# Fitting a nanobody to a ribosome-associated protein from Umezawaea

This site asks a binder to cover a small nonpolar patch on a helix while also satisfying the acidic and basic side chains around it and the exposed backbone of a nearby loop. The target is the Sigma 54 modulation/S30EA-like ribosomal protein from Umezawaea, and the binder is a nanobody (VHH). All structures, and all judgments of whether an edit helps, hurts or preserves binding, are computed rather than measured.

Target sequence: MRHAGQNVIENVQVSLTSKVPGNARDYAVAKIAPLARYAPGSVDLAAVRLTTTAGRRARPLVVAHARLTVNGAGLNAEVTASTYTEAIDQLHDRMRDLLLKSHD

Starting nanobody: EVQLVESGGGLVQAGGSLRLSCAASGSISNADAVGWYRQAPGKQRVVVASILSGDIPLYSNSVKGRFTISRDNAKNTVYLQMNSLKPEDTAVYYCWLITRSKDFYWGQGTQVTVSS

In silico complex, binder last:
């Protein structure tokens, strides 16, 4: 029997620096919330942080970090990419893989 | 670019039903995801329902069993059937779309007000 079933994470908190476009918040919520489908239990909170950092040749990169609290345990992932959409997509994929591994 | 226009909101008594529609100006058949947010006054937007690739619908616990998301690719329209409405469902509802190229679009929203 599935433990407390939710198909989306309702509590997605996104923090971002002033250099990350504001619409990145909405993209992150839309992309991260469905991760609940992969969780073995309830996901109480997803905390997502988007920042920028200097890349090669002073080209800014986006760093995306997520922490998901699943059955009281934390899962974390961090990725770096050239755009916020790429960073959030990679973060989603990394976290999905962690959640699937946590079933075993 | 894709434009999304929500409709179907309004004032309804608790226990009632509404069907929201979201008309897209372009094809939604290859979308990476489509869905609905809602935003209550003073709160952040939360996802209430989405359809992922492979037509897999997902719901928040607060709406499971009461709301049904669907889409009609021929009409480029996403729907949210909302039954057994509660005052807690009062919010602006936004349709959103993520394209295969990872572009993100949302509409201007439609107000749903549920009176007790």
């Amino acid at each position: 029997m599935r433990h407390a079933g939710q198909n989306v994470i309702e509590n997605v908190q996104v923090s971002l620096t002033s250099k990350v476009p504001g619409n990145a918040r909405d993209y992150a919520v839309a992309k991260i919330a469905p991760l609940a489908r992969y969780a073995p239990g309830s996901v109480d909170l997803a905390a997502v942080r988007l920042t920028t950092t200097a890349g090669r040749r002073a080209r800014p990169l986006v760093v995306a970090h997520a922490r998901l609290t699943v059955n009281g345990a934390g899962l974390n992932a961090e990725v770096t990419a050239s755009t916020y959409t790429e960073a959030i997509d990679q973060l989603h994929d990394r976290m999905r893989d962690l959640l699937l591994k946590s079933h075993d | 670019e894709v434009q999304l226009v929500e409709s179907g909101g309004g004032l309804v008594q608790a226990g009632g039903s509404l069907r929201l529609s979201c008309a897209a100006s372009g094809s939604i058949s290859n979308a990476d995801a489509v869905g609905w947010y809602r935003q209550a006054p003073g709160k952040q937007r939360v996802v209430v329902a989405s359809i992922l690739s492979g037509d897999i619908p997902l719901y928040s616990n607060s709406v499971k069993g009461r709301f049904t998301i669907s889409r009609d690719n021929a009409k480029n329209t996403v729907y949210l059937q909302m039954n057994s409405l509660k005052p807690e469902d009062t919010a602006v509802y936004y349709c959103w779309l993520i394209t295969r190229s990872k572009d993100f679009y949302w509409g201007q929203g439609t107000q749903v007000t549920v009176s007790s």

Numbering runs sequentially along each chain and follows no antibody scheme. In the starting model, the binder's CDR2 loop lies against target Pro34 and Arg37 on the helix and Asn7 and Val8 in the loop. CDR3 reaches target Tyr27, Ala30 and Asp89, while the framework makes polar contacts with target Glu10 and Asp26. Each round edits the current lead, initially the starting nanobody, and is compared with it.

## Round 1: L58R + Y59F

In CDR2, Leu58 rests against target Asn7, Val8, Pro34 and Arg37, and Tyr59 shares a backbone hydrogen bond with target Val8. The variant is a poorer predicted binder and is dropped. No reliable pose emerges. Arginine may be unwelcome beside target Arg37, but the two edits are not separated here.

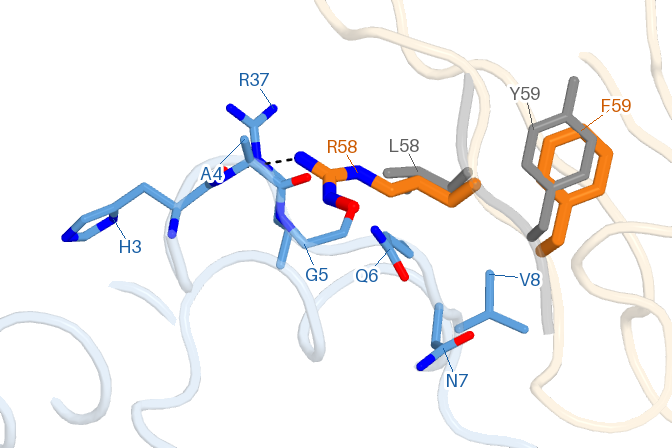
L58R + Y59F near target Asn7, Val8 and Arg37, with old side chains in gray, new ones in orange and target residues in blue. The close-ups each come from a single predicted structure, whose polar contacts are dashed; the discussion ignores those that don't recur across predictions.

## Round 2: I56P + Y59F

Y59F now accompanies an edit at Ile56, which leans on target Arg37. Predicted binding is about the same, and the current lead stays. Pro56 only grazes target Arg37, and Phe59 only grazes target Asn7 and Val8. Binder Leu58 loses target Val8, but binder Asp55 gains a salt bridge to Arg37, which may compensate. That Y59F is tolerated here casts suspicion on L58R in round 1.

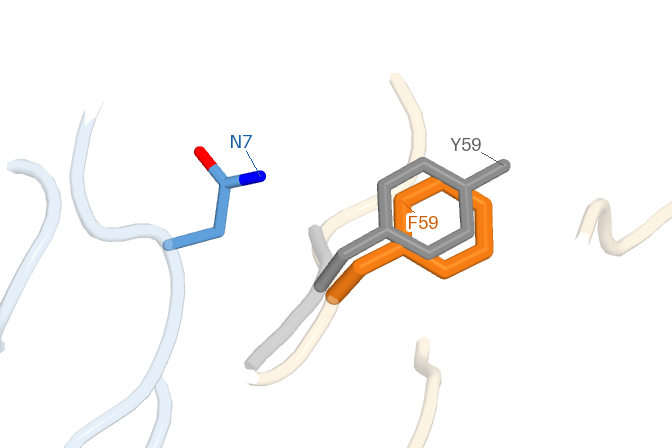
Y59F beside target Asn7.

## Round 3: L58Y

Tyrosine replaces Leu58, which spans the target's loop and helix. The result is a poorer predicted binder, with no dependable pose. A rigid ring with a polar tip probably fits this space less well than a compact, branched side chain.

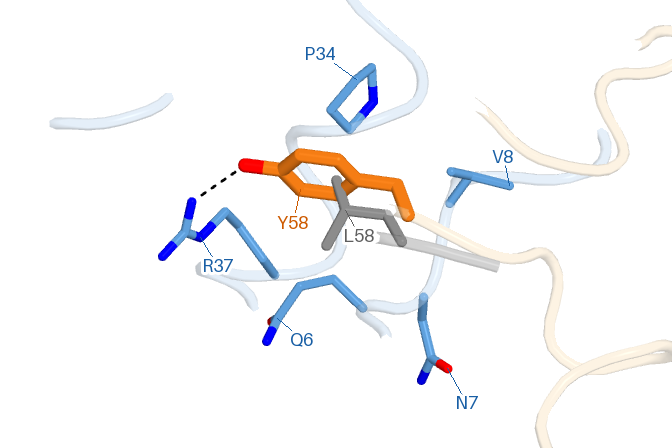
L58Y among target Gln6, Asn7, Val8, Pro34 and Arg37.

## Round 4: L52F + P57R

In CDR2, Leu52 contacts target Pro34 and Arg37, while Pro57 just brushes target Asn7. Together the edits give a poorer predicted binder. Its placement is uncertain, so contacts cannot say whether the new ring, the added charge or a change in loop shape is responsible.

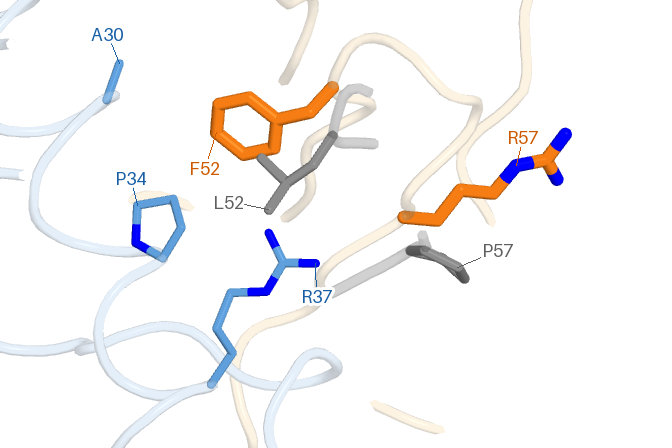
L52F + P57R with target Ala30, Pro34 and Arg37.

## Round 5: L58Q + Y59I

These edits alter Leu58, against target Pro34 and Val8, and Tyr59, whose backbone pairs with that valine. This variant is a poorer predicted binder and cannot be placed with confidence. Glutamine may bring an unsatisfied amide into a nonpolar contact, though isoleucine could also disturb the backbone pairing.

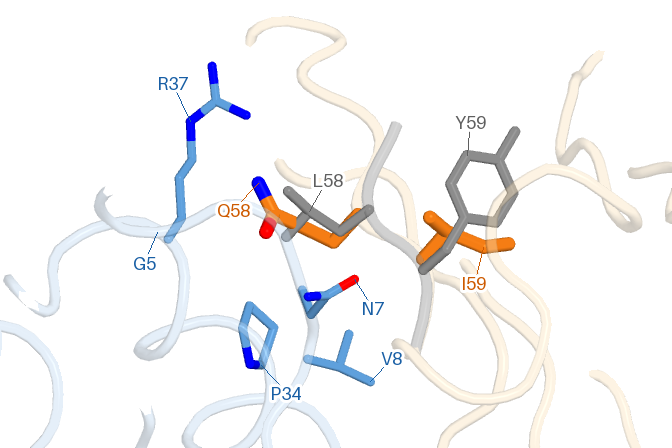
L58Q + Y59I near target Gly5, Asn7, Val8, Pro34 and Arg37.

## Round 6: L52Y

Leu52, lying against target Pro34 and Arg37, becomes tyrosine. The variant is a comparable predicted binder and is not adopted. Tyr52 keeps Pro34, gives up Arg37 and hydrogen bonds to the backbone of target Ala30. Elsewhere, binder Lys102 gains packing with target Thr85, while binder Arg45 and Leu58 lose it with target Asp26 and Val8, respectively. Gains and losses appear to balance, and since a ring fits here, bulk alone is unlikely to explain round 4.

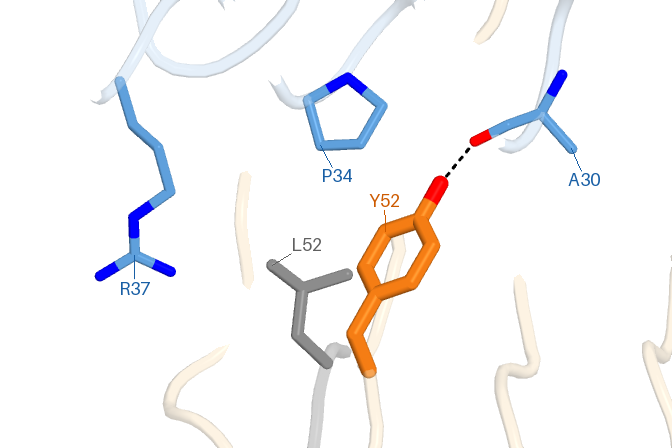
L52Y beside target Ala30, Pro34 and Arg37.

## Round 7: L58P + K102S

Proline replaces Leu58 between the target's loop and helix. Serine replaces Lys102 in CDR3, which forms a salt bridge with target Asp89 but also lies near the like-charged target Lys31. A far poorer predicted binder results, without a trustworthy pose. The pair plausibly weakens two separate parts of the interface at once.

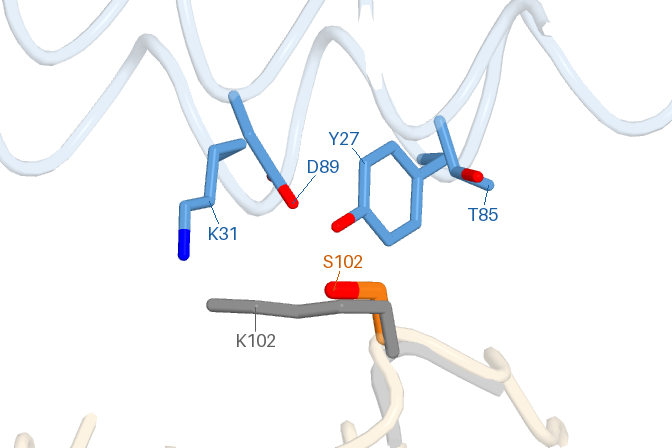
K102S, overlaid on the earlier design's pose, near target Tyr27, Lys31, Thr85 and Asp89.

## Round 8: L58P

The proline edit now comes alone, removing the leucine that contacts target Asn7, Val8, Pro34 and Arg37. It makes a poorer predicted binder. No firm pose is available, but proline has less reach and may distort the backbone. The drop is smaller than in round 7, suggesting that K102S carries its own cost.

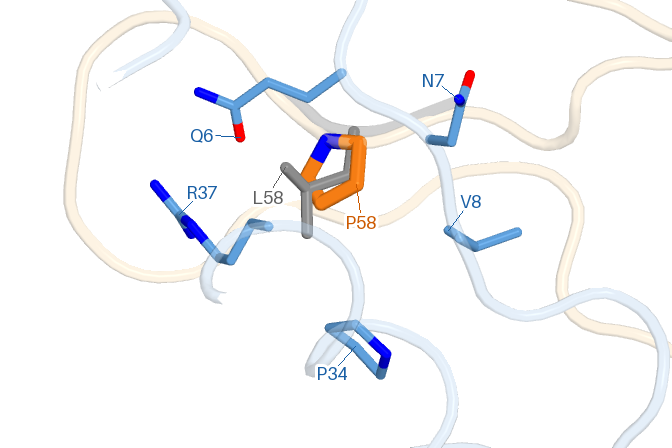
L58P among target Gln6, Asn7, Val8, Pro34 and Arg37.

## Round 9: D32S

Asp32, in CDR1, makes only glancing contact with target Lys31. With serine there, the nanobody is a poorer predicted binder. Its pose is unresolved, but lost charge attraction is a reasonable explanation, since opposite charges can interact without close packing.

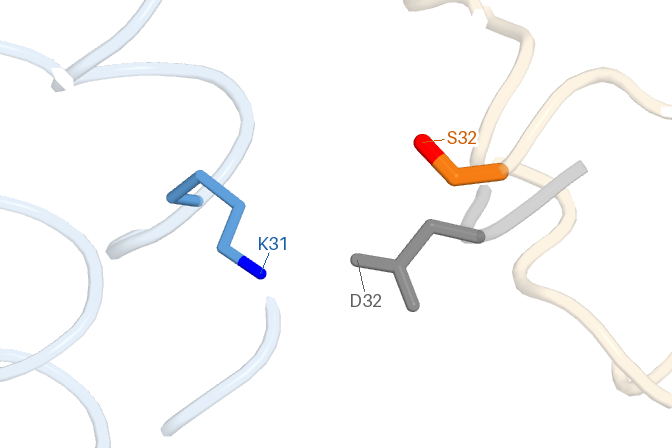
D32S beside target Lys31.

## Round 10: L52F + L58R

Both leucines touch target Pro34 and Arg37, and Leu58 also reaches the target's loop. The combination is a poorer predicted binder, so the starting nanobody remains the current lead. Without a credible pose, the cause is uncertain. L58R is the stronger suspect, because position 52 accepts tyrosine while every variant lacking Leu58 has fared worse.

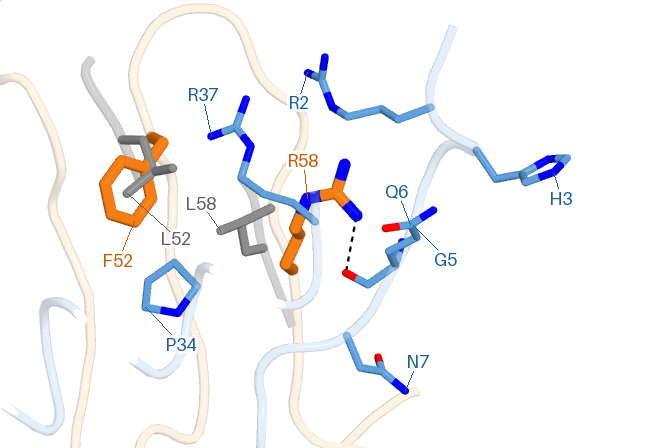
L52F + L58R near target Gln6, Asn7, Pro34 and Arg37.

## Round 11: K102R

Arginine replaces Lys102, the salt-bridge partner of target Asp89. Predicted binding is essentially unchanged, and the current lead keeps lysine. Arg102 lies against target Thr85 and forms salt bridges with target Glu86 and Asp89. Keeping the positive charge seems sufficient, and an extra surface salt bridge may add little because water competes for both partners.

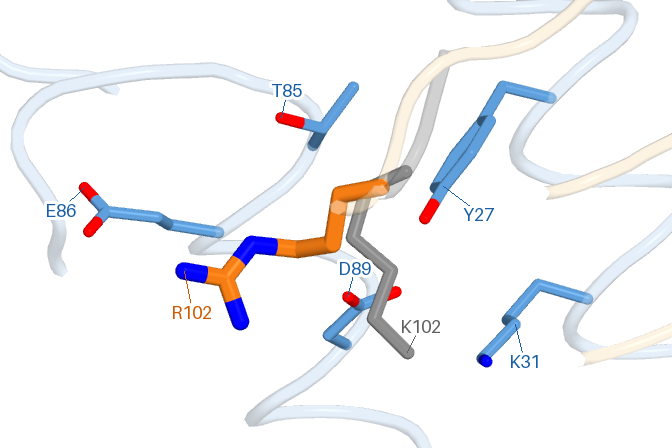
K102R with target Tyr27, Lys31, Thr85, Glu86 and Asp89.

## Round 12: L52N

Asparagine takes the place of Leu52 next to target Pro34 and Arg37. This yields a poorer predicted binder whose position on the target is unclear. Leucine and tyrosine both offer Pro34 a sizeable nonpolar surface, which a short polar amide probably cannot match.

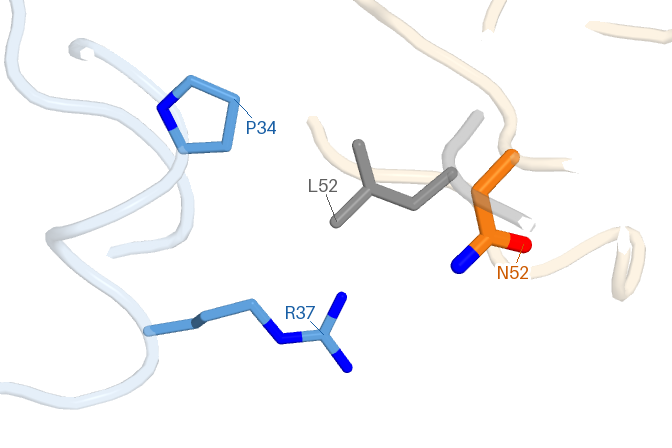
L52N beside target Pro34 and Arg37.

## Round 13: A33S + F104I

Ala33 in CDR1 has no persistent contact with the target, whereas Phe104 in CDR3 covers target Asp26, Tyr27 and Ala30. The variant is a far better predicted binder and becomes the current lead, carrying both edits forward.

Ser33 likewise has no lasting target contact, and Ile104 retains Asp26 and Tyr27. Binder Val46 gains target Glu10, and binder Lys102 gains target Tyr27 and Thr85. Binder Arg45 loses its packing with target Asp26, and binder Lys64 its hydrogen bond to target Gly5. These shifts do not readily explain so large a gain, and this round cannot credit either edit alone.

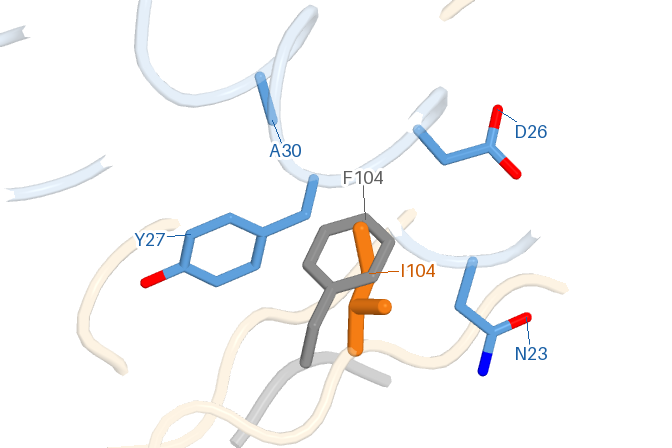
F104I near target Asn23, Asp26, Tyr27 and Ala30.

## Round 14: P57L

In the current lead, Pro57 only skims target Gln6. Leucine here makes a better predicted binder, which takes over as the current lead. Leu57 itself just brushes target Asn7, while binder Asn61 trades a hydrogen bond to Asn7 for one from its backbone to target Glu10. The benefit may be indirect, with leucine letting CDR2 settle differently. Removing proline is no guarantee, as the P57R variant in round 4 shows.

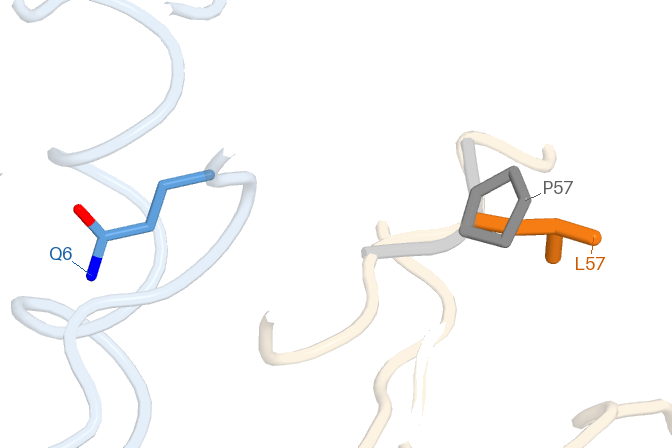
P57L beside target Gln6.

## Round 15: K102E

Glutamate reverses the charge of Lys102, which now rests on target Tyr27 and Thr85 and pairs with target Asp89, still close to target Lys31. The variant is a far poorer predicted binder and is discarded. It has no reliable pose, but repulsion from target Glu86 and Asp89 likely outweighs any attraction to Lys31. That reading also fits the serine and arginine variants.

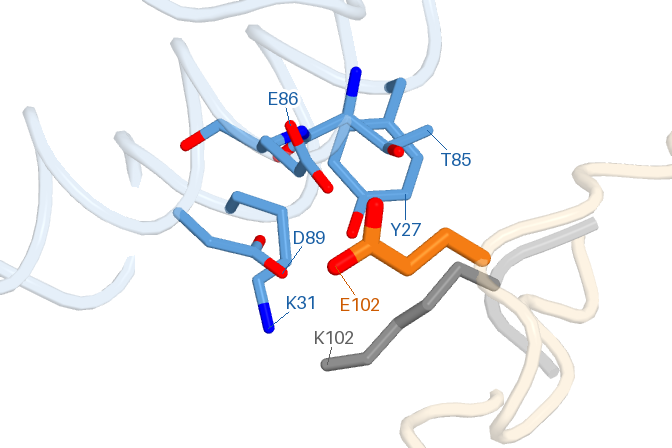
K102E, overlaid on the earlier design's pose, near target Lys31, Thr85, Glu86 and Asp89.

## Round 16: I104F

Ile104, against target Asp26 and Tyr27, reverts to phenylalanine. The two designs are similar predicted binders, so the current lead keeps isoleucine. Phe104 touches the same residues. Binder Tyr37 and Arg45 gain packing with target Asp26, while binder Val46 and Ser60 lose their contacts with target Glu10. The neutral reversal points to A33S as the likelier source of the gain in round 13, perhaps through loop shape, although Leu57 is now present and A33S is never tried alone.

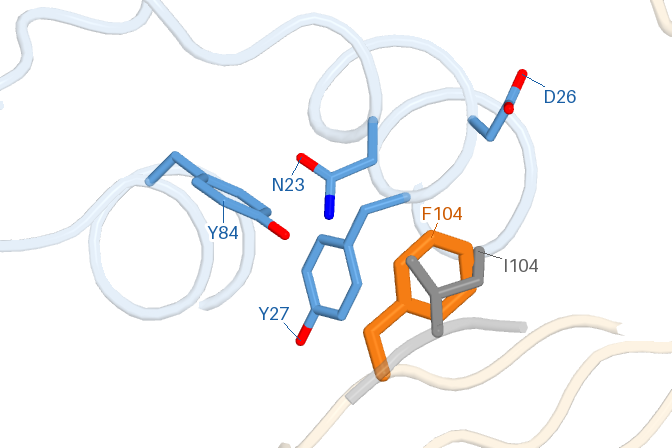
I104F near target Asn23, Asp26, Tyr27 and Tyr84.

## The resulting design: A33S + P57L + F104I

The best design overall comes from round 14. It is a far better predicted binder than the starting nanobody, and its interface is modelled with moderate confidence.

Final sequence: EVQLVESGGGLVQAGGSLRLSCAASGSISNADSVGWYRQAPGKQRVVVASILSGDILLYSNSVKGRFTISRDNAKNTVYLQMNSLKPEDTAVYYCWLITRSKDIYWGQGTQVTVSS

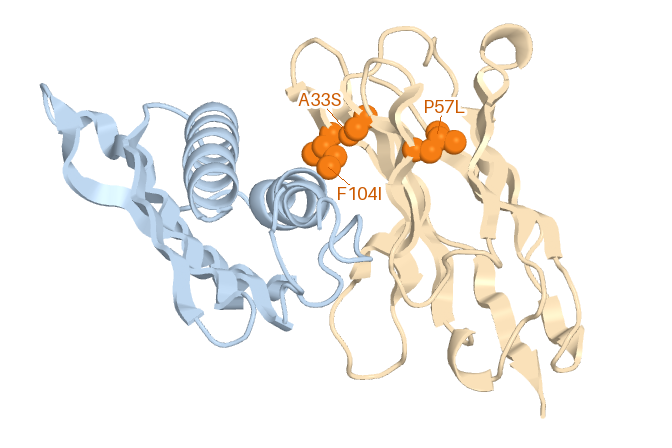
The final complex, with the target in pale blue, the binder in pale orange and the side chains from A33S + P57L + F104I as orange spheres.

## What this target wants from a binder

The predictions favor nonpolar contact around target Pro34. Binder Leu58 links that helix to the Asn7 and Val8 loop, and no variant replacing it does as well. Binder position 52 accepts leucine or tyrosine. Further along the helix, binder Trp96, Ile98 and Trp106 cover target Ala30, Tyr27 and Asn23, and position 104 can be isoleucine or phenylalanine.

Around this patch, the predictions favor complementary charges: lysine or arginine at binder position 102 for target Asp89, and binder Asp32, which forms a salt bridge with target Lys31 in the final model. In the framework, Arg45 pairs with target Asp26, and Ser60, Asn61 and Ser62 hydrogen bond to target Glu10, though none of these binder residues is edited. Binder Ser33 and Leu57 belong to the favored design despite little direct contact, so positions beside the interface deserve attention too.

The predictions argue against replacing Leu58, placing a short polar side chain at 52, or removing the charge at 32 or 102, and most strongly against an acidic residue at 102.